User: How does a nanobody grip a surface that mixes charged and greasy side chains? The target is a putative transcriptional regulator from Bacteroides.

Target sequence: MLTTTVHRHWYAVYVRHNTEFRVESWLREQGIEIYLPVQDVYREHAGKRIKVTKPVISGMLFVCLSRPELTIVEHAPNVHHFFSKRGTNAPLIIPDQQMADFRFMVDLSDTSILMVNEPIAPGTMVTVAKGSMQGIRGEMVKYESKYYIAVRLQELGCALVSVPVSYVRRG

Starting nanobody: QVQLVESGGGLVQPGGSLRLSCAASRSISVFAIMGWYRQAPGKERESVASHYSYGRTKYADSVKGRFTISRDNAKNTVYLQMNSLKPEDTAVYYCTTRLGRRDPPSWGQGTQVTVSS

Computed backbone of the complex, before any changes:
Amino acid sequence: MLTTTVHRHWYAVYVRHNTEFRVESWLREQGIEIYLPVQDVYREHAGKRIKVTKPVISGMLFVCLSRPELTIVEHAPNVHHFFSKRGTNAPLIIPDQQMADFRFMVDLSDTSILMVNEPIAPGTMVTVAKGSMQGIRGEMVKYESKYYIAVRLQELGCALVSVPVSYVRRG
Amino acid sequence: QVQLVESGGGLVQPGGSLRLSCAASRSISVFAIMGWYRQAPGKERESVASHYSYGRTKYADSVKGRFTISRDNAKNTVYLQMNSLKPEDTAVYYCTTRLGRRDPPSWGQGTQVTVSS
């Protein structure tokens, strides 16, 4: 008896600016597993603080696809193209562990996540040991003279969050 | 649409154990957050345990060390092992799942757990 396994991978896709939620809805209707990372930010408008939910990465969302499903996404309304592996036309595959760490960081962060697409030197692996962000795991890195916990997303870049150093432990 | 069905509730003496199961009607993404909530008579529904992808878990302080959440992706099932049960654990226990913060959660109908002599 033959068993067939369909391999699915996470990819990053560029979409038209300000259509991220619309594309998310359209892809979900097609039965495609999608992740649009968002955070709440507060703006002052006419003396009032207003909560606005916005994409962590403007113009980008993540999809978990088999090879044949790539065509569905490529032809979706408001979709531009996949983020490509460096030096190729092939879509960049983001390892499941990186996606899991990133999603966990987004879900638990109570401060803004900074996306950085320039190289960041590797840091020591740490875990947030206390506070509301307990369990966030990543590399302790230095960026613009400040320390952050970083989650890598291959060549796409790093997601950085600030956490008090006293809340963090190695491992 | 995913349907969640809890089972494994019942009547148990203080200090006893129960294992709750929650079966999903279809395959659930390994990245989905699955969890257990409970609602005791006269109280608001509260989070008990959450299972995140790749083995991360969170527990209410009142159940740490006594309850263990686990997930079997092949069976589309999440479990709650409840040990050293106390009368204050008496509640209806609800299973829930969601892909992410912006996705509406799905809820089961609940299963009653009663801890009394």

Advisor: It must cover the hydrophobic groups while giving nearby charges suitable partners. All structures and outcomes here are computed, not measured. Numbering is sequential along each chain, not by an antibody scheme. Mutations are always in the binder, and the parent is the best design so far.

User: In CDR2, Y52 rests on target F104. In CDR3, R102 lies against target F21 and V38 and pairs with E24. What is your verdict on Y52H with R102T?

Advisor: Very unfavourable in the prediction, with no reliable pose. Threonine lacks arginine's reach and charge, but either mutation could be responsible.

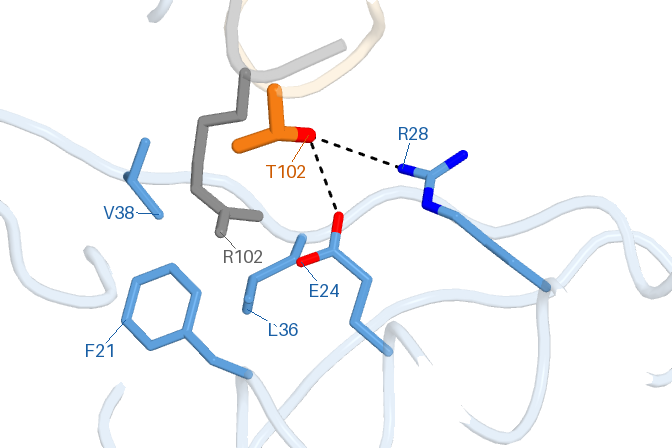
R102T near target F21, E24 and V38, with the old side chain gray, the new one orange and target residues blue. Only one of the repeated predictions is pictured each time, with dashes for its possible hydrogen bonds; the text follows the consensus of the predictions, so the two can differ.

User: S29 in CDR1 hydrogen-bonds to target E33, and L99 in CDR3 makes a backbone hydrogen bond with target R103. What does S29I with L99V do to the complex?

Advisor: It is predicted to weaken it greatly, leaving the binding mode uncertain. Isoleucine has no hydroxyl for E33, though valine may also contribute.

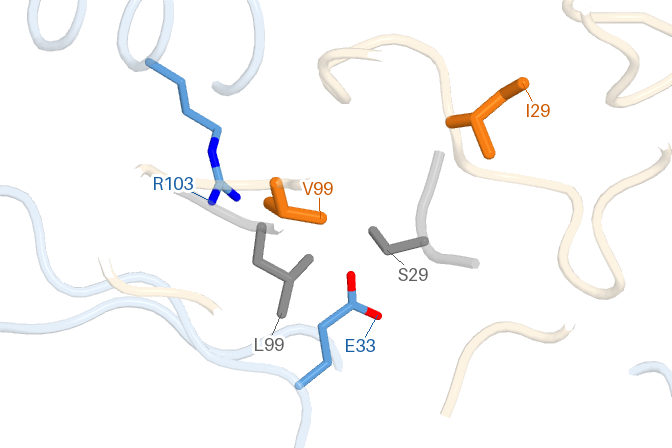
S29I and L99V with target E33 and R103.

User: F31 in CDR1 nestles among target W10, D96, M99, A100 and R103. Does F31D, together with L99Y beside R103, hurt binding?

Advisor: Yes, predicted binding drops sharply, and no convincing complex emerges. A carboxylate probably suits that largely nonpolar pocket poorly, but its effect cannot be separated from the tyrosine's.

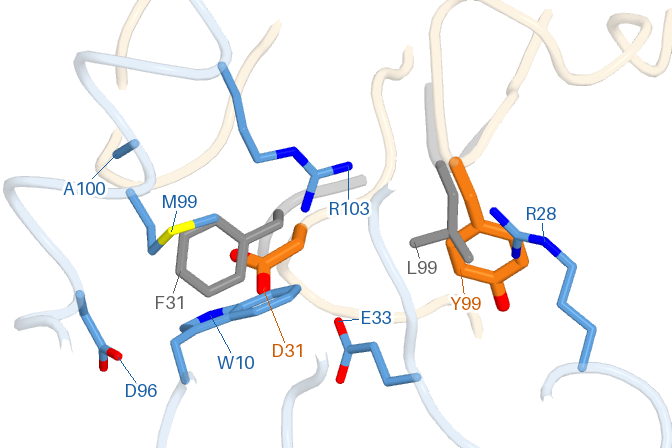
F31D and L99Y around target W10, M99 and R103.

User: How does S29D with Y52E, changing the partners of target E33 and F104, compare with the parent?

Advisor: It falls far short in predicted affinity and has no dependable pose. One acid would face another, and the second replaces an aromatic contact; either could be costly.

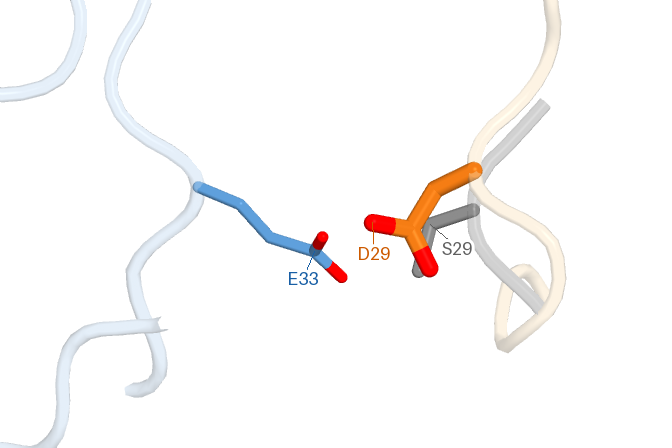
S29D near target E33, overlaid on the parent's pose.

User: What is your verdict on Y52H alone, changing the ring against target F104?

Advisor: Strongly unfavourable; predicted binding goes down and the placement is uncertain. In this parent, the smaller ring may provide too little packing.

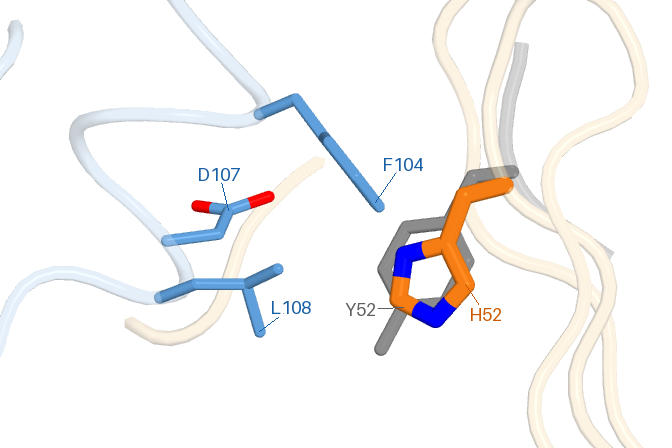
Y52H with target F104, D107 and L108.

User: R56 in CDR2 lies against target F104 and D101, forming a salt bridge with the latter. What does R56G do?

Advisor: It greatly weakens the modelled complex, which has no trustworthy pose. Glycine gives up both charge and packing, and may loosen the loop.

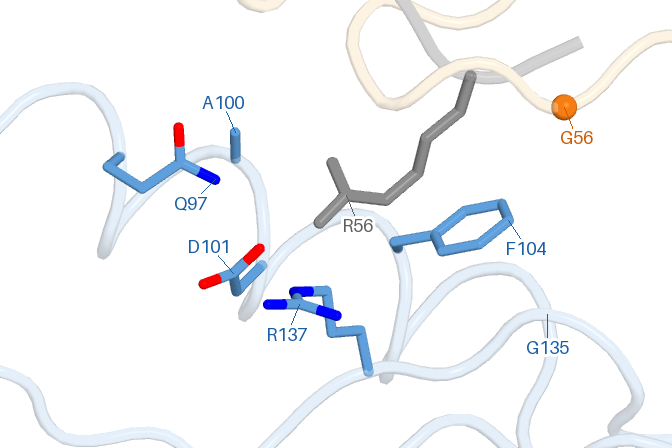
R56G near target D101 and F104.

User: Does R56A, at the same contact, hurt binding?

Advisor: Yes, severely in the prediction, again without a settled pose. Alanine is less flexible than glycine, so the missing long, positive side chain is the likelier explanation for both.

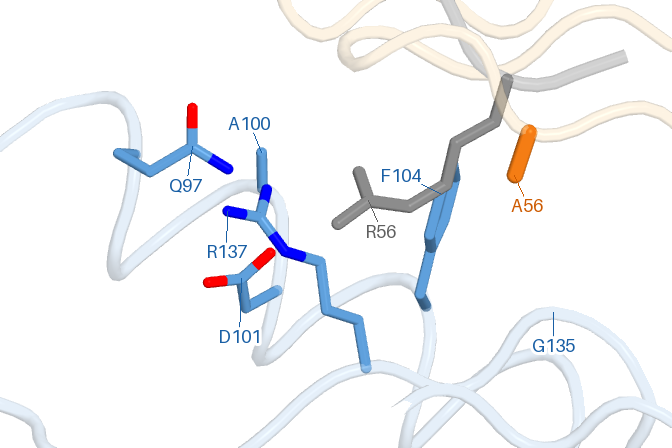
R56A near target D101 and F104.

User: Y54 in CDR2 hydrogen-bonds to target D96 and touches D96 and A100. How does Y54H compare?

Advisor: Its expected affinity is far below the parent's, with no clear binding mode. Histidine may be too short to replace the hydroxyl's bond.

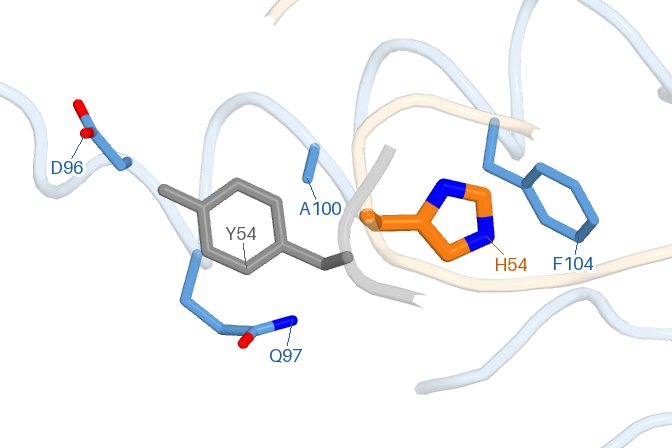
Y54H near target D96 and A100, overlaid on the parent's pose.

User: R101 in CDR3 only grazes target V38, Q39, D40 and D107, while R102 contacts F21, V38 and E24. What is your verdict on R101K with R102K?

Advisor: Very favourable; predicted binding rises greatly, and this becomes the parent. K101 hydrogen-bonds to the backbone at target V106, D107 and S109. K102 keeps the E24 salt bridge and lies against L36 and V38, though near the positive R28. Binder Y52 also gains target L108. Lysine's slimmer tip may fit better while preserving charge, but neither mutation can be credited alone.

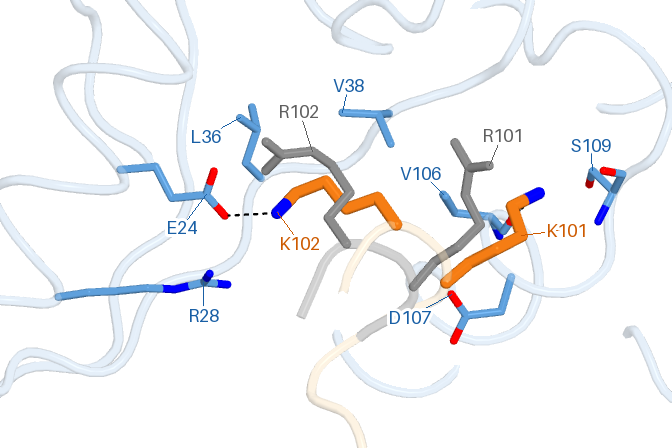
R101K and R102K among target E24, L36, V38, V106, D107 and S109.

User: What does L99P do, given that position's backbone bond with target R103?

Advisor: It weakens the predicted complex greatly, although that bond survives. Binder K102 loses target L36, and the bond to target Q134 passes from binder K58 to K64. Proline may distort the loop, but the contacts do not clearly explain so large a loss.

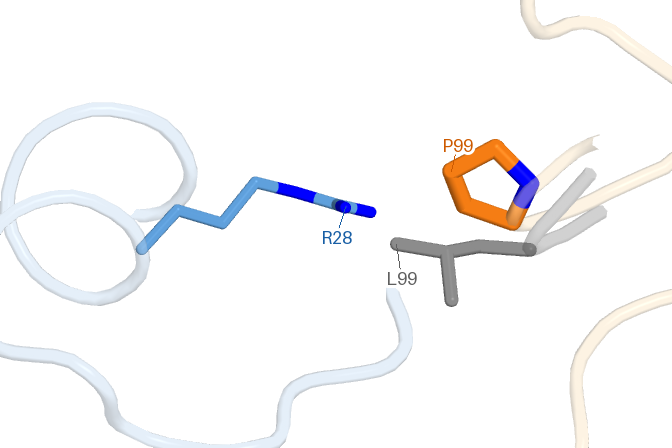
L99P near target R28.

User: Y52 now touches target F104 and L108, and Y54 still bonds to D96. Does Y52H with Y54H hurt?

Advisor: Yes, modelled binding is far poorer and the pose unreliable. Both mutations were unfavourable singly in the starting design, so the blame cannot be assigned.

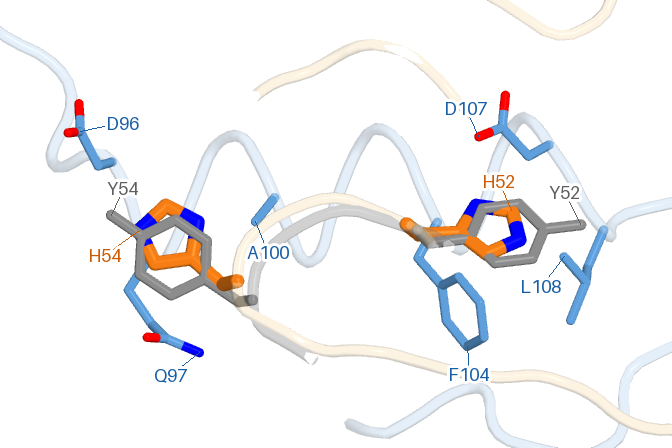
Y52H and Y54H with target D96, A100, F104 and L108.

User: G100 in CDR3 just brushes target D107. How does G100S compare?

Advisor: It outperforms the parent in predicted affinity and is carried forward. Serine rests against target Y35, while binder K101 loses its bond to target S109. The added contact, and perhaps a steadier loop, seem to outweigh that loss.

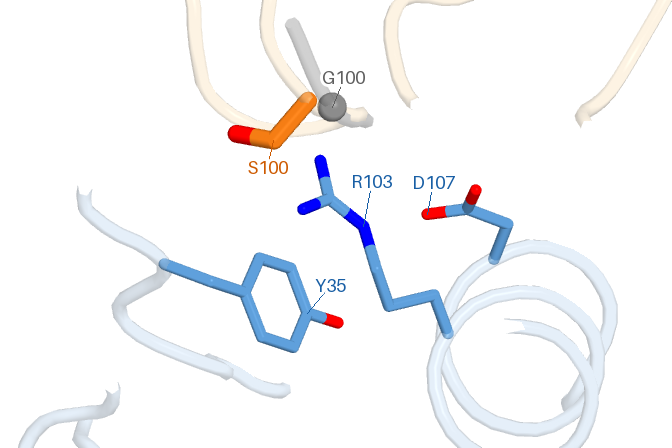
G100S with target Y35, R103 and D107.

User: In this parent, Y52 touches target F104, D107 and L108. What is your verdict on Y52H here?

Advisor: Favourable; predicted binding goes up, making this the parent. Histidine gives up L108, keeps F104 and hydrogen-bonds to D107. Binder Y54 and R56 gain contacts with target Q97, and K64 replaces K58 in bonding to target Q134. The same mutation was harmful in the starting design, so the CDR3 changes probably create a setting in which histidine can use D107.

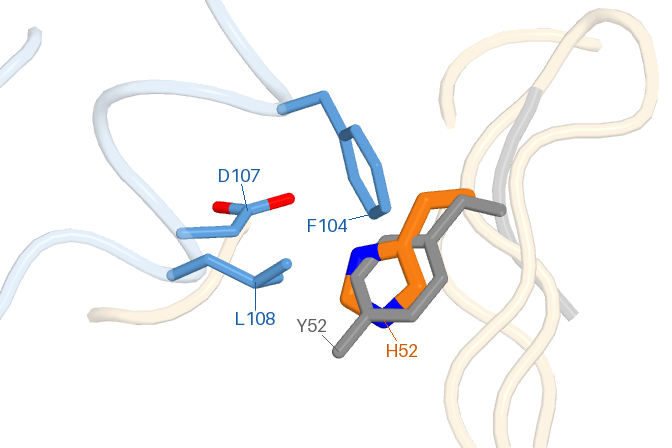
Y52H with target F104, D107 and L108.

User: L99 now leans on target R28 while keeping its backbone bond with R103. What does L99S do?

Advisor: It weakens the computed complex greatly. The backbone bond stays, but the R28 contact goes, and binder R56 loses its bond to target Q97. Leucine's size and shape probably matter, since every variant replacing it fares badly.

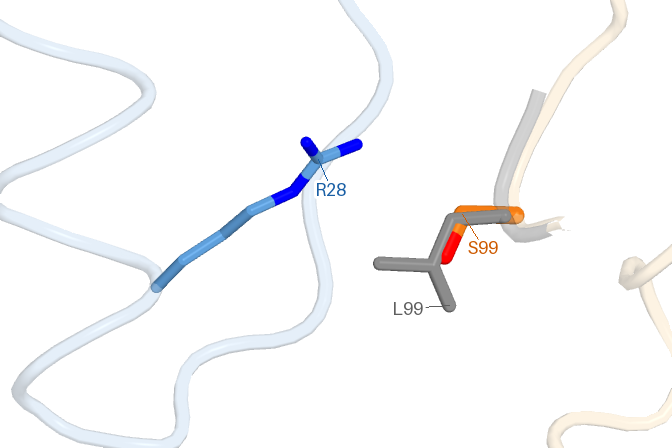
L99S near target R28.

User: T57 in CDR2 hardly reaches target F104. D103 in CDR3 forms a salt bridge with target R28, close to the negative E24. Does T57V with D103E hurt?

Advisor: Yes, predicted binding falls steeply, with no credible pose. The longer acid might approach E24, or losing threonine's hydroxyl might unsettle CDR2; the cause is unresolved.

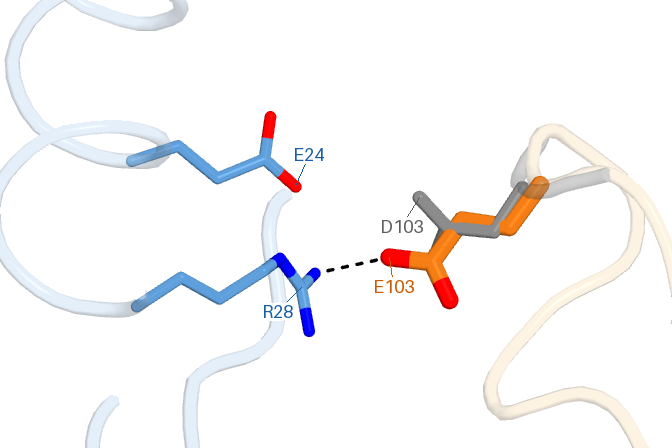
D103E with target E24 and R28.

User: R56 hydrogen-bonds to target Q97, lies on A100 and F104, and pairs with D101. How does R56K compare?

Advisor: It falls short of the parent in predicted affinity. Lysine keeps the salt bridge and packing but loses the Q97 bond, and binder Y54 loses Q97 too. Arginine's broader tip can apparently serve two partners at once.

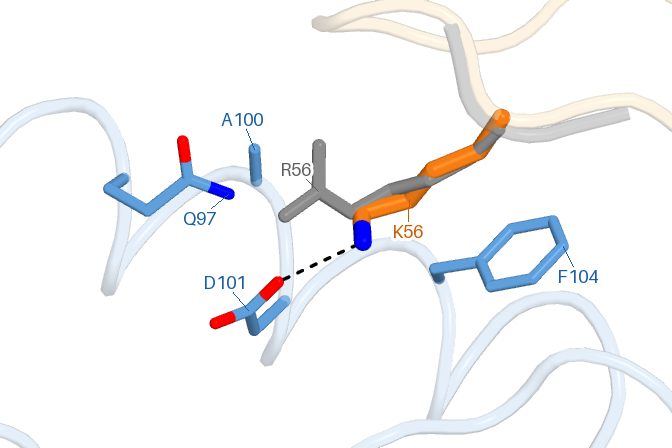
R56K with target Q97, A100, D101 and F104.

User: Which design is best overall?

Advisor: The one carrying Y52H, G100S, R101K and R102K. It is predicted to bind far better than the start, and its modelled interface is confident.

Final sequence: QVQLVESGGGLVQPGGSLRLSCAASRSISVFAIMGWYRQAPGKERESVASHHSYGRTKYADSVKGRFTISRDNAKNTVYLQMNSLKPEDTAVYYCTTRLSKKDPPSWGQGTQVTVSS

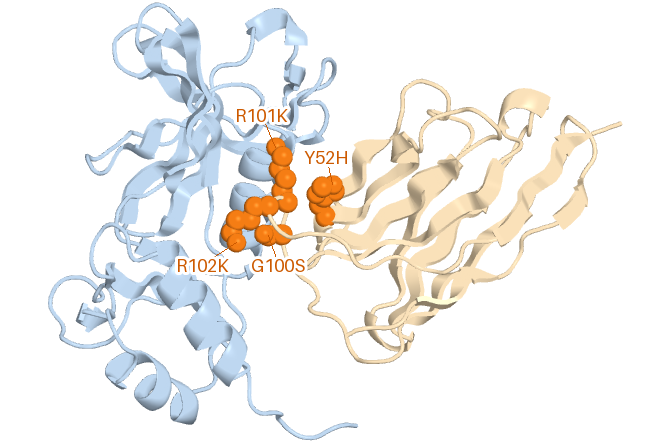
The final complex, with the target pale blue, the binder pale orange and the changed side chains as orange spheres.

User: What does this target want from a binder?

Advisor: Along the target helix around A100, the predictions favour tyrosine at binder position 54 for D96 and arginine at 56 for D101 and Q97. Aromatic F31 beside target W10 and the S29 hydroxyl at target E33 look worth keeping, though neither is changed alone.

In CDR3, they favour leucine at 99, serine at 100 against target Y35, and lysines together at 101 and 102, reaching target D107 and E24. Binder D103 supplies an acid for target R28. Histidine at 52 is favoured only with that revised loop.

They argue against shortening residues 54 or 56, putting proline or serine at 99, and, more tentatively, adding acids at 29, 31 or 52.